Mutating a minibinder against MraZ

The target is the transcriptional regulator MraZ from Bacteroidota.

Target sequence: MVQLLGEFDCKLDTKGRMMVPSNLKKQLPNVEQEGLVINRGFEKHLVIYPKKVWEGIVEELSKLNQYEKKTREFIRFFTRGATELTLDASGRVNLPKSLLEFAGIDGEVILSCQFDKIELWSKTAYDNLLDSEPEDFANLAEEVMGNKNRGEDGK

Starting binder sequence: SLEEIKELVEKAAEELSKENPNRSEIERNLKEAFELAEKEFPDDSEVRALRLGLRYGGIGKRLIEFALEWLDDVEKKYEEEQ

Predicted starting complex, target first:
């Protein structure tokens, strides 16, 4: 089971290539032979999967009841545009331009490891994501202080 | 229950529509909703798809739309069985 850790600030070169951080590469044994898969997230970000993880996802999708139209629509939406990434001799991957445009990534990219996948965000989108969570922290602190079961939201 | 699942998905949808949505709250509501859905409909392929989508694709408008469409379909089936 792959469990990826870390957050990395990366830069794209003029050809859309990104150096895979060494501390991330160390967590991906055999990545040079197995490769990676990149696709869109459900929001304006990208997701990189180790190829074995992606193959596992595809296997799970293949077990779904594909006679159901909604299931086929979901599978198509989820898998459309998935692209293999291969590390070059210098340890870089070439990120497809159409995916970079989808995610609004231009020059700077944040890699955020989430269990067995890696999310890619533009620096701006990632900073906005962090700013939108201050209310969550405040509400969480109040819940810890013992108002959890007051019934204010009991319905 | 189906009512609990619907409430959680609708809460996630309502939060996503806000100017500054709380992403952690949306994720928690959807995760709980899909876990309940899996327990109540363990053989439902769309429920498994929704769980895969949340785990690997993250939150987003299209995932919530898939969930709401599934809920509508399930509610219609139960009404027809009456």
């Amino acid at each position: 089971m792959v469990q990826l850790l870390g957050e990395f600030d990366c830069k794209l070169d003029t050809k859309g290539r990104m150096m895979v951080p060494s501390n991330l590469k160390k967590q991906l044994p055999n990545v040079e032979q197995e490769g990676l898969v990149i696709n869109r997230g459900f929001e304006k970000h990208l997701v990189i999967y180790p190829k074995k993880v992606w193959e596992g996802i595809v296997e799970e999708l293949s077990k779904l009841n594909q006679y159901e139209k909604k299931t086929r629509e979901f599978i198509r939406f989820f898998t459309r545009g998935a692209t293999e990434l291969t590390l070059d001799a210098s340890g870089r991957v070439n990120l497809p331009k159409s995916l970079l445009e989808f995610a609004g990534i231009d020059g700077e990219v944040i890699l955020s490891c989430q269990f067995d996948k890696i999310e890619l965000w533009s620096k701006t989108a990632y900073d906005n994501l962090l700013d939108s969570e201050p209310e969550d922290f405040a509400n969480l602190a109040e819940e810890v202080m013992g108002n959890k079961n007051r019934g204010e939201d009991g319905k | 229950s189906l009512e609990e699942i619907k409430e959680l998905v609708e809460k996630a949808a309502e939060e996503l529509s806000k100017e500054n949505p709380n992403r952690s709250e949306i994720e928690r509501n959807l995760k709980e909703a899909f876990e309940l859905a899996e327990k109540e409909f363990p053989d439902d392929s769309e429920v498994r798809a929704l769980r895969l989508g949340l785990r690997y694709g993250g939150i987003g408008k299209r995932l919530i739309e898939f969930a709401l469409e599934w809920l509508d379909d399930v509610e219609k089936k139960y009404e027809e069985e009456q």

All structures here are computed, and every verdict on binding is a prediction from the modelled interface, not a measurement.

1. L52→Q + G58→Y is predicted to be strongly deleterious. In the starting binder, L52 on helix 3 lies against the target's E60 and L61, while loop residue G58 just grazes target F42. The mutant cannot be placed reliably, so we can only infer the cause: glutamine may suit that leucine contact poorly, or the loop may lack room for a tyrosine.

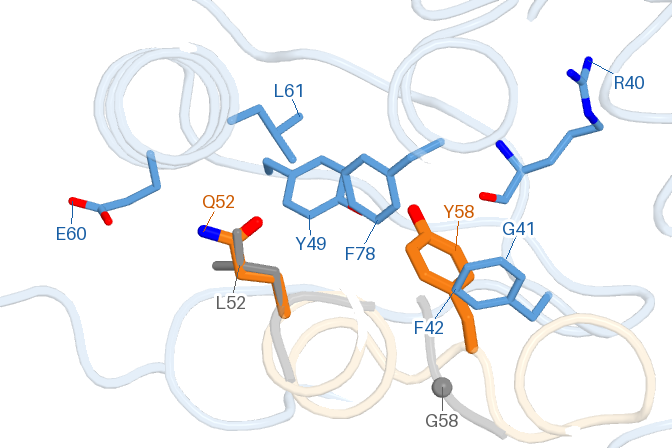
G58→Y and L52→Q laid onto the earlier pose near target F42, E60 and L61, with old side chains gray, new ones orange and target residues blue. Here and below, any dashes link polar atoms that lie close in one sampled model; only those that persist from model to model count as bonds in the text.

2. R28→Y + F66→I ranks far worse than the starting design. Binder position 28 has no lasting contact with either side chain. F66, on helix 4, rests on the target's E73, F74 and F77, whereas isoleucine hardly reaches F74, and the binder shifts. Losing a ring from this aromatic patch is the likelier cause.

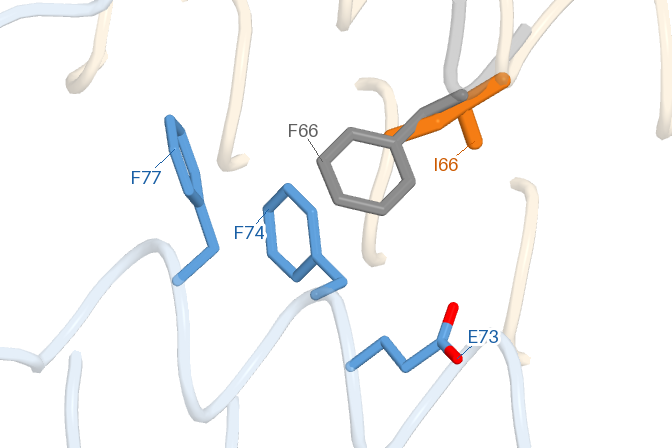
F66→I beside target E73, F74 and F77.

3. R23→F + R48→W is heavily disfavored by the calculation. The binder's R23 forms a salt bridge with target E43 and touches L129; its R48 pairs with target E60 and touches L64. Aromatic side chains cannot replace those charge pairs, but with no dependable model of the complex, neither mutation can be singled out.

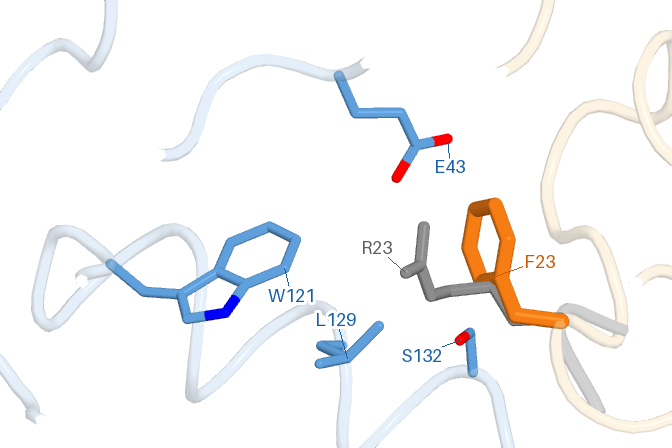
R23→F superposed on the earlier pose, near target E43, W121 and L129.

4. With N22→Y + E46→L, the modelled interface improves greatly, and this becomes the best design so far. Binder N22 had no stable partner, while tyrosine reaches target P134. Binder E46 touched target K70 and hydrogen-bonded to T71; leucine keeps the K70 contact, has a backbone hydrogen bond with T71 and adds packing against F74. The binder's L50 also meets F74, and its I59 meets target E43, although its L52 leaves target E60 and its D44 approaches the like-charged target E68. Better burial of F74 is a plausible explanation, but the two mutations arrive together.

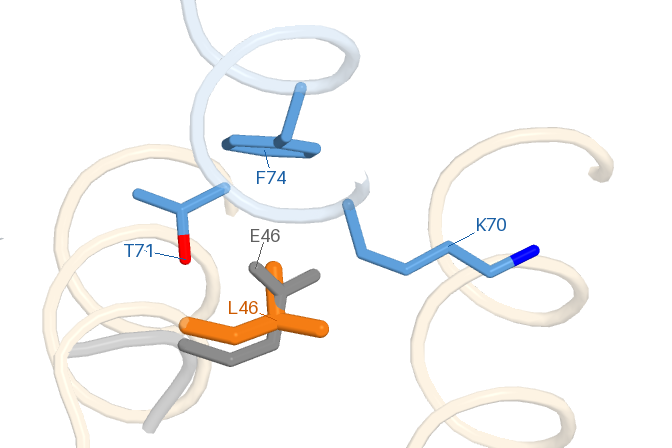
E46→L beside target K70, T71 and F74.

5. Y22→N + G57→P makes the binder much less likely to bind, by the model. Reverting position 22 gives up target P134. Binder G57 made a backbone-to-backbone hydrogen bond with target F42; proline, which has no amide hydrogen, loses it and presses against G41, F42 and F78. The binder moves, and its L46 and L50 come away from target F74, which may add to the cost.

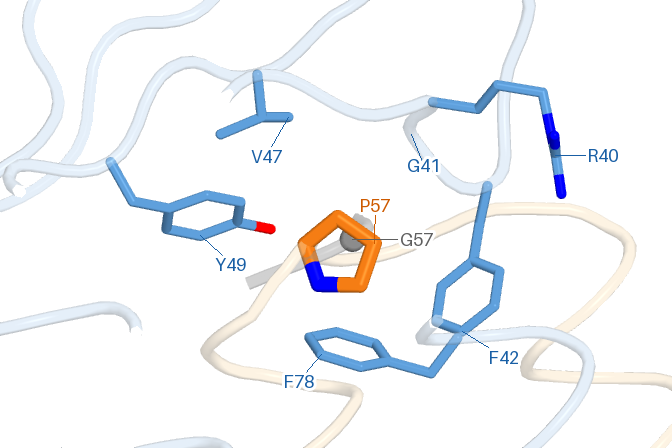
G57→P among target G41, F42 and F78.

6. Y22→H + S24→R + Y56→L ranks far below the best design so far. Binder Y56 nestles among target Y49, I57, F78 and D116, with a hydrogen bond to D116 and a backbone one to Y49; leucine retains only I57 and F78. H22 trades target P134 for a hydrogen bond to E135, and R24 loses serine's bond to target E133. The pose changes, breaking the binder's R55 salt bridge to D116 and its G57 bond to target F42, so the damage appears to spread beyond the mutated sites.

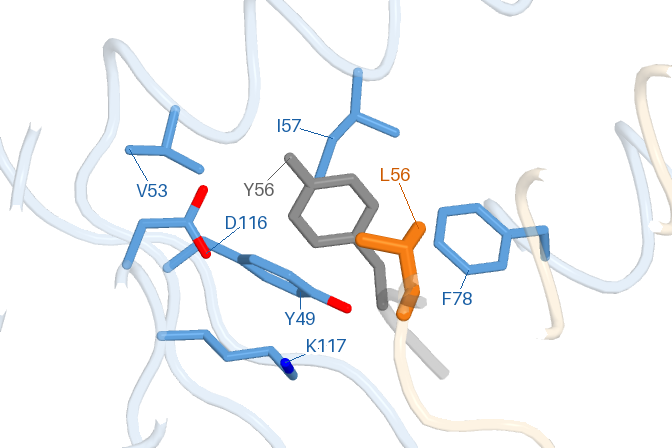
Y56→L with target Y49, I57, F78 and D116.

7. R23→H + A49→Y is predicted to be highly deleterious. Binder R23 bridges to target E43 and lies along W121 and L129, and binder A49 sits against target F74. No trustworthy pose emerges. Histidine is shorter than arginine and mostly uncharged, and tyrosine may not fit where a methyl group did, so either could be responsible.

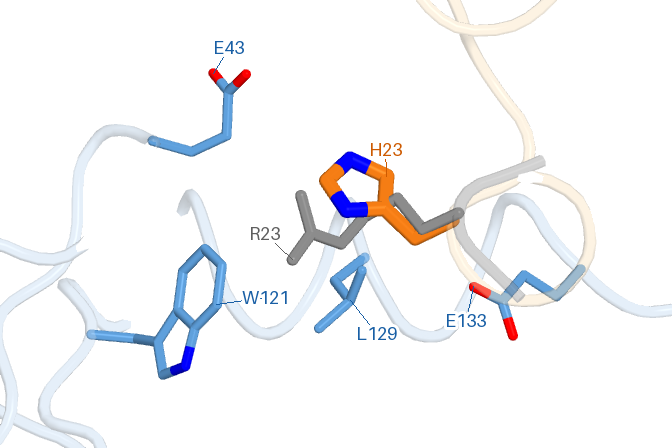
R23→H near target E43, W121 and L129.

8. Under S45→N + G58→I, the modelled interface deteriorates sharply. Asparagine stays against target L64 and N65 but lacks serine's hydrogen bond to the N65 backbone. Isoleucine reaches target F77 and F78, where glycine only brushed F42. Meanwhile binder R23 switches from target E43 to E119, and binder L46 loses its backbone bond with target T71. The added packing may come at the price of distorting a loop that prefers glycine.

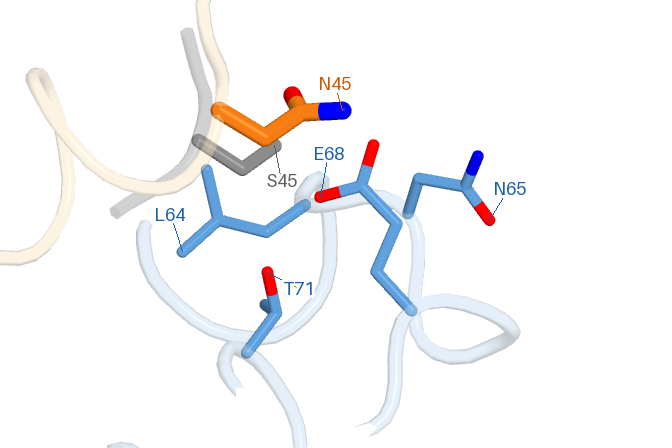
S45→N beside target L64, N65, E68 and T71.

9. Y22→N + S24→A + R48→A ranks worse. Binder N22 exchanges the tyrosine's contact with target P134 for packing and a hydrogen bond at D136. A24 cannot make serine's bond to target E133, and A48 scarcely reaches target L64, which arginine covered. The new contact apparently does not repay the combined losses.

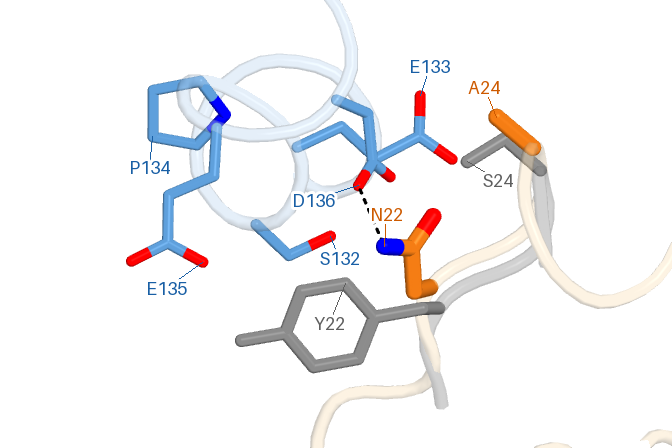
Y22→N and S24→A along the target stretch from S132 to D136.

10. L16→E + Y56→L + F66→N is strongly disfavored, and the calculation finds no convincing placement. The binder gives up the Y56 ring beside target Y49, I57 and F78, along with the F66 ring on target F74 and F77. Its L16, only just in reach of target E43, also becomes a like charge. Both aromatic positions figured in earlier large setbacks, again alongside other mutations.

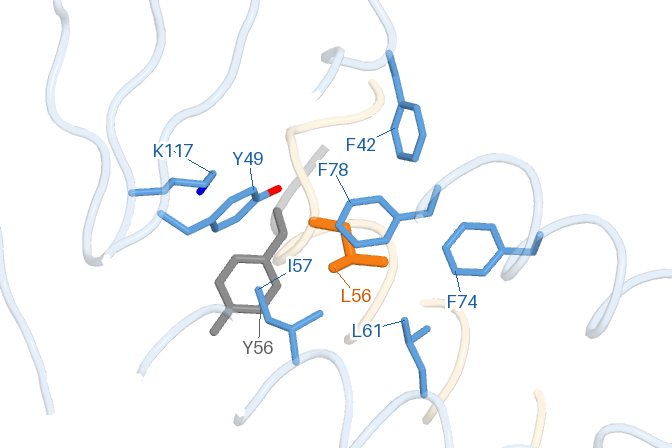
Y56→L amid target Y49, I57, L61 and F78.

11. R23→Y + A49→W + G57→W is far less likely to bind, by the model. It removes the binder's salt bridge to target E43 and puts tryptophans where very small residues approached target F74 and F42. Crowding is a reasonable guess, though the pose is too uncertain to show it.

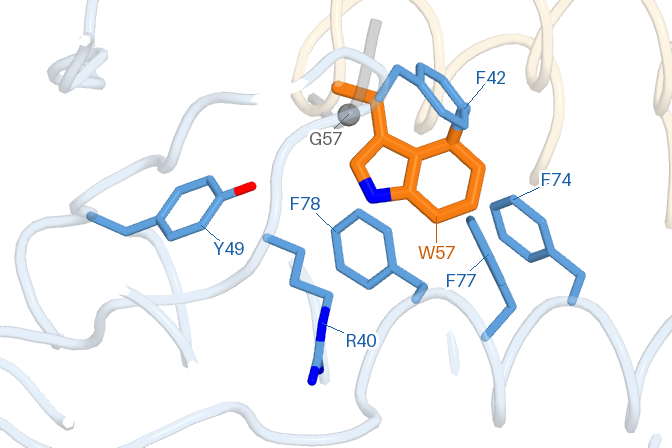
G57→W with target F42, Y49, F77 and F78.

12. G57→S + I59→V is predicted to be deleterious. Serine preserves the backbone hydrogen bond with target F42 and adds packing on F42 and F78, while the shorter valine largely loses isoleucine's contact with target E43. The cost could lie there or in placing a hydroxyl between aromatic rings; the contacts do not settle it.

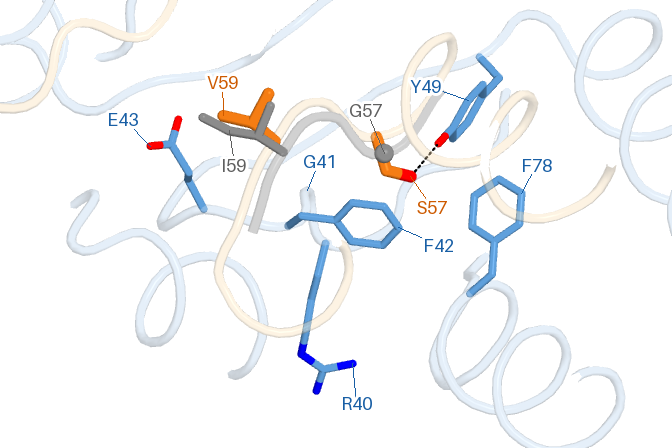
G57→S and I59→V near target F42, E43 and F78.

13. N20→M + S24→D is predicted to be neutral and is not kept. Methionine settles against target S132, which asparagine only skimmed, and aspartate loses serine's hydrogen bond to target E133 without finding another partner. Either the effects cancel or these contacts matter little.

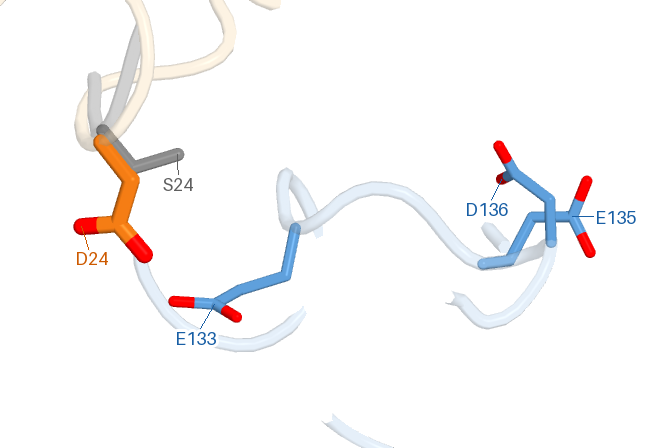
S24→D with target E133, E135 and D136.

14. L16→Y + D43→G + G57→A is favored by the calculation and becomes the best design so far. Binder Y16 packs against and hydrogen-bonds to target E43, which leucine hardly touched. A57 keeps the backbone bond with target F42 and sets its methyl against F42 and F78, the contacts serine made but without a hydroxyl to bury. Binder position 43 has no steady contact before or after, and binder F66 slips off target F77. Y16 and A57 are both plausible contributors, though neither is tested alone.

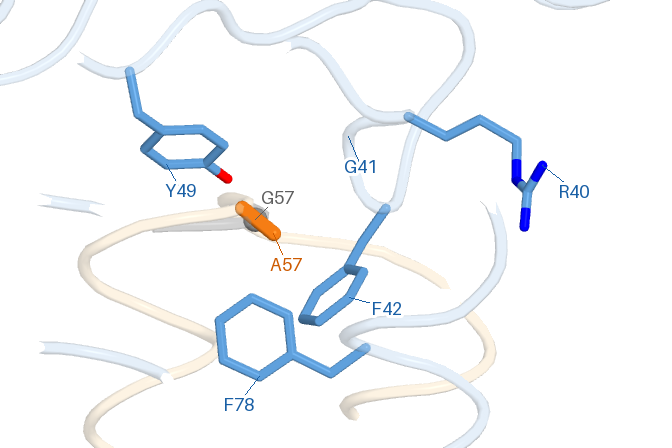
G57→A beside target G41, F42 and F78.

15. S45→N + Y56→F + D73→E ranks about level with that design and is set aside. This time binder N45 retains the bond to the target's N65 backbone and adds one to E68. Phenylalanine keeps the backbone bond with target Y49 and the packing on Y49, V53, I57 and D116, but loses the D116 hydrogen bond and the F78 contact. Binder E73 gives up aspartate's salt bridge to target K70. The ring at 56 seems more important than its hydroxyl, unless the gain at 45 hides a loss.

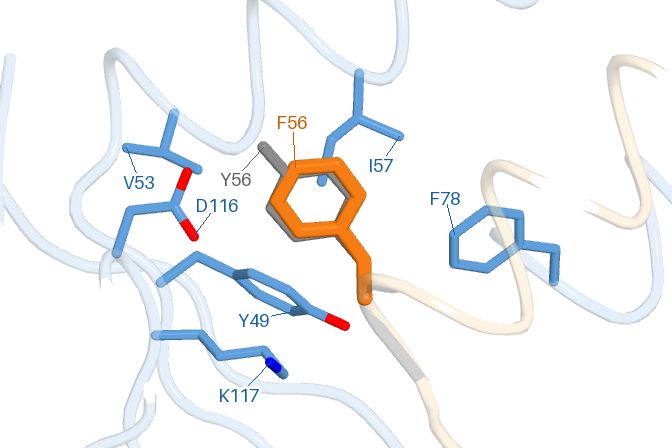
Y56→F among target Y49, V53, I57, F78 and D116.

16. Y22→W + Y56→M + I59→Y is disfavored. Methionine holds on to target Y49 and I57 but abandons V53, F78 and D116. Binder position 22 moves from target E133 to D136, and position 59 remains marginal beside target F42 and E43. Binder A57 also leaves F78 and R23 swaps E43 for E119, while binder L52 and F66 gain target I57 and F77, respectively. The result is consistent with a preference for an aromatic residue at 56.

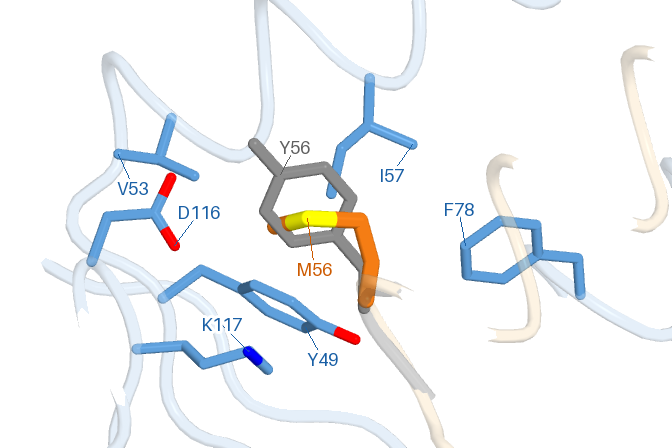
Y56→M among target Y49, V53, I57, F78 and D116.

17. S45→M + G58→Y ranks much worse. Binder S45 fits against target L64, N65 and T71 and hydrogen-bonds to the N65 backbone, a job methionine is ill suited to. There is no reliable pose to inspect. Every variant that enlarges binder G58, next to target F42, has fared very badly, which suggests a need for glycine's small size or backbone freedom.

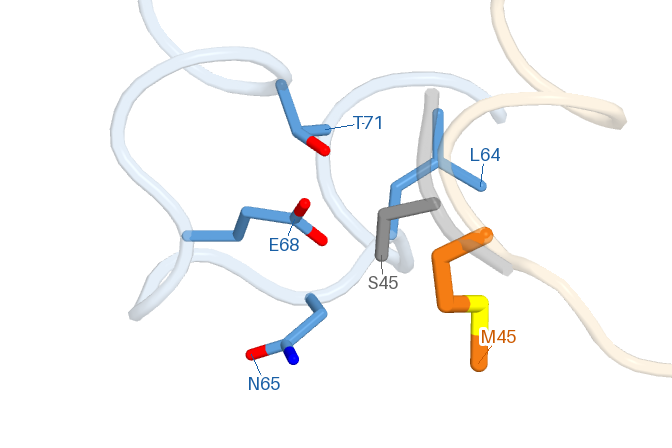
S45→M overlaid on the earlier pose, near target L64, N65 and T71.

18. With Y22→F + R23→H + S45→F, the modelled interface deteriorates. Histidine keeps only target L129, losing arginine's salt bridge to E43, packing on W121 and backbone bond with E133. Binder F45 touches target L64 and T71 but forfeits the bond to N65. F22 moves from E133 to target S132 and P134, and binder A57 gains target G41, yet this packing seems not to make up for the lost polar interactions.

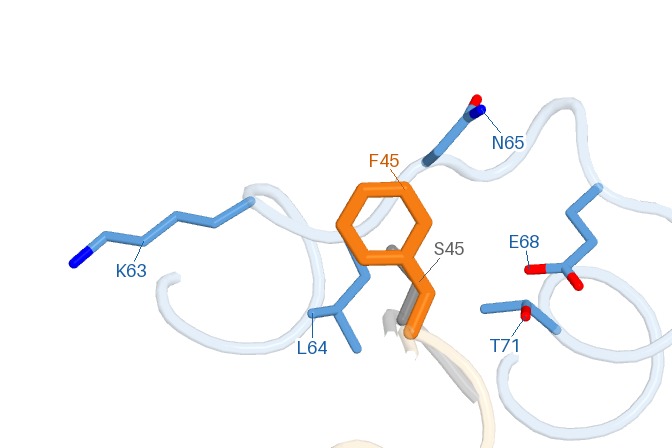
S45→F beside target L64, N65 and T71.

The best design overall comes from round 14. It carries L16→Y + N22→Y + D43→G + E46→L + G57→A, ranks far better than the start and has a confidently predicted interface.

Final sequence: SLEEIKELVEKAAEEYSKENPYRSEIERNLKEAFELAEKEFPGDSLVRALRLGLRYAGIGKRLIEFALEWLDDVEKKYEEEQ

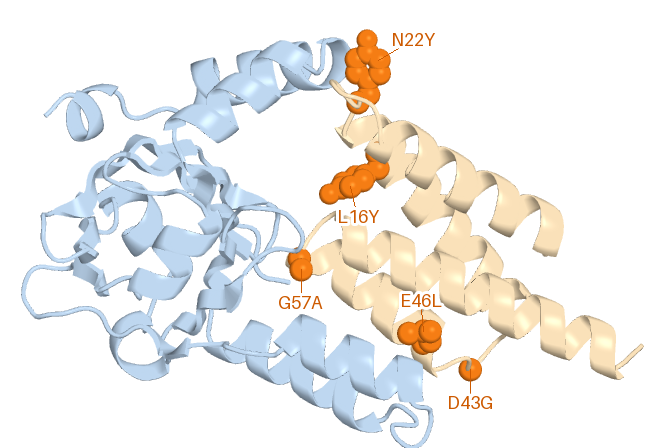
The final complex, with the target pale blue, the binder pale orange and side chains that differ from the start as orange spheres.

The predictions favor a binder that covers the target's F42, F74 and F78 with closely fitting nonpolar side chains. On binder helix 3, L46, A49 and L50 gather on F74, and A57 touches F42 and F78 while keeping its backbone hydrogen bond. Position 56 does best with an aromatic ring against target Y49, V53 and I57. Helix 4 adds the binder's L63 and the ring of F66.

Around this core, the favored design matches the target's charges, pairing binder R23 with target E43, binder R55 with target D116 and binder D73 with target K70. Binder Y16 also hydrogen-bonds to E43, Y22 rests on target E133, and a small polar residue at 45 can bond to the backbone of target N65.

The calculations disfavor variants with bulk at binder positions 49, 57 or 58, proline at 57, a nonaromatic residue at 56 or 66, or a replacement for R23. Since every round combines mutations, these preferences are inferred from recurring patterns and modelled contacts.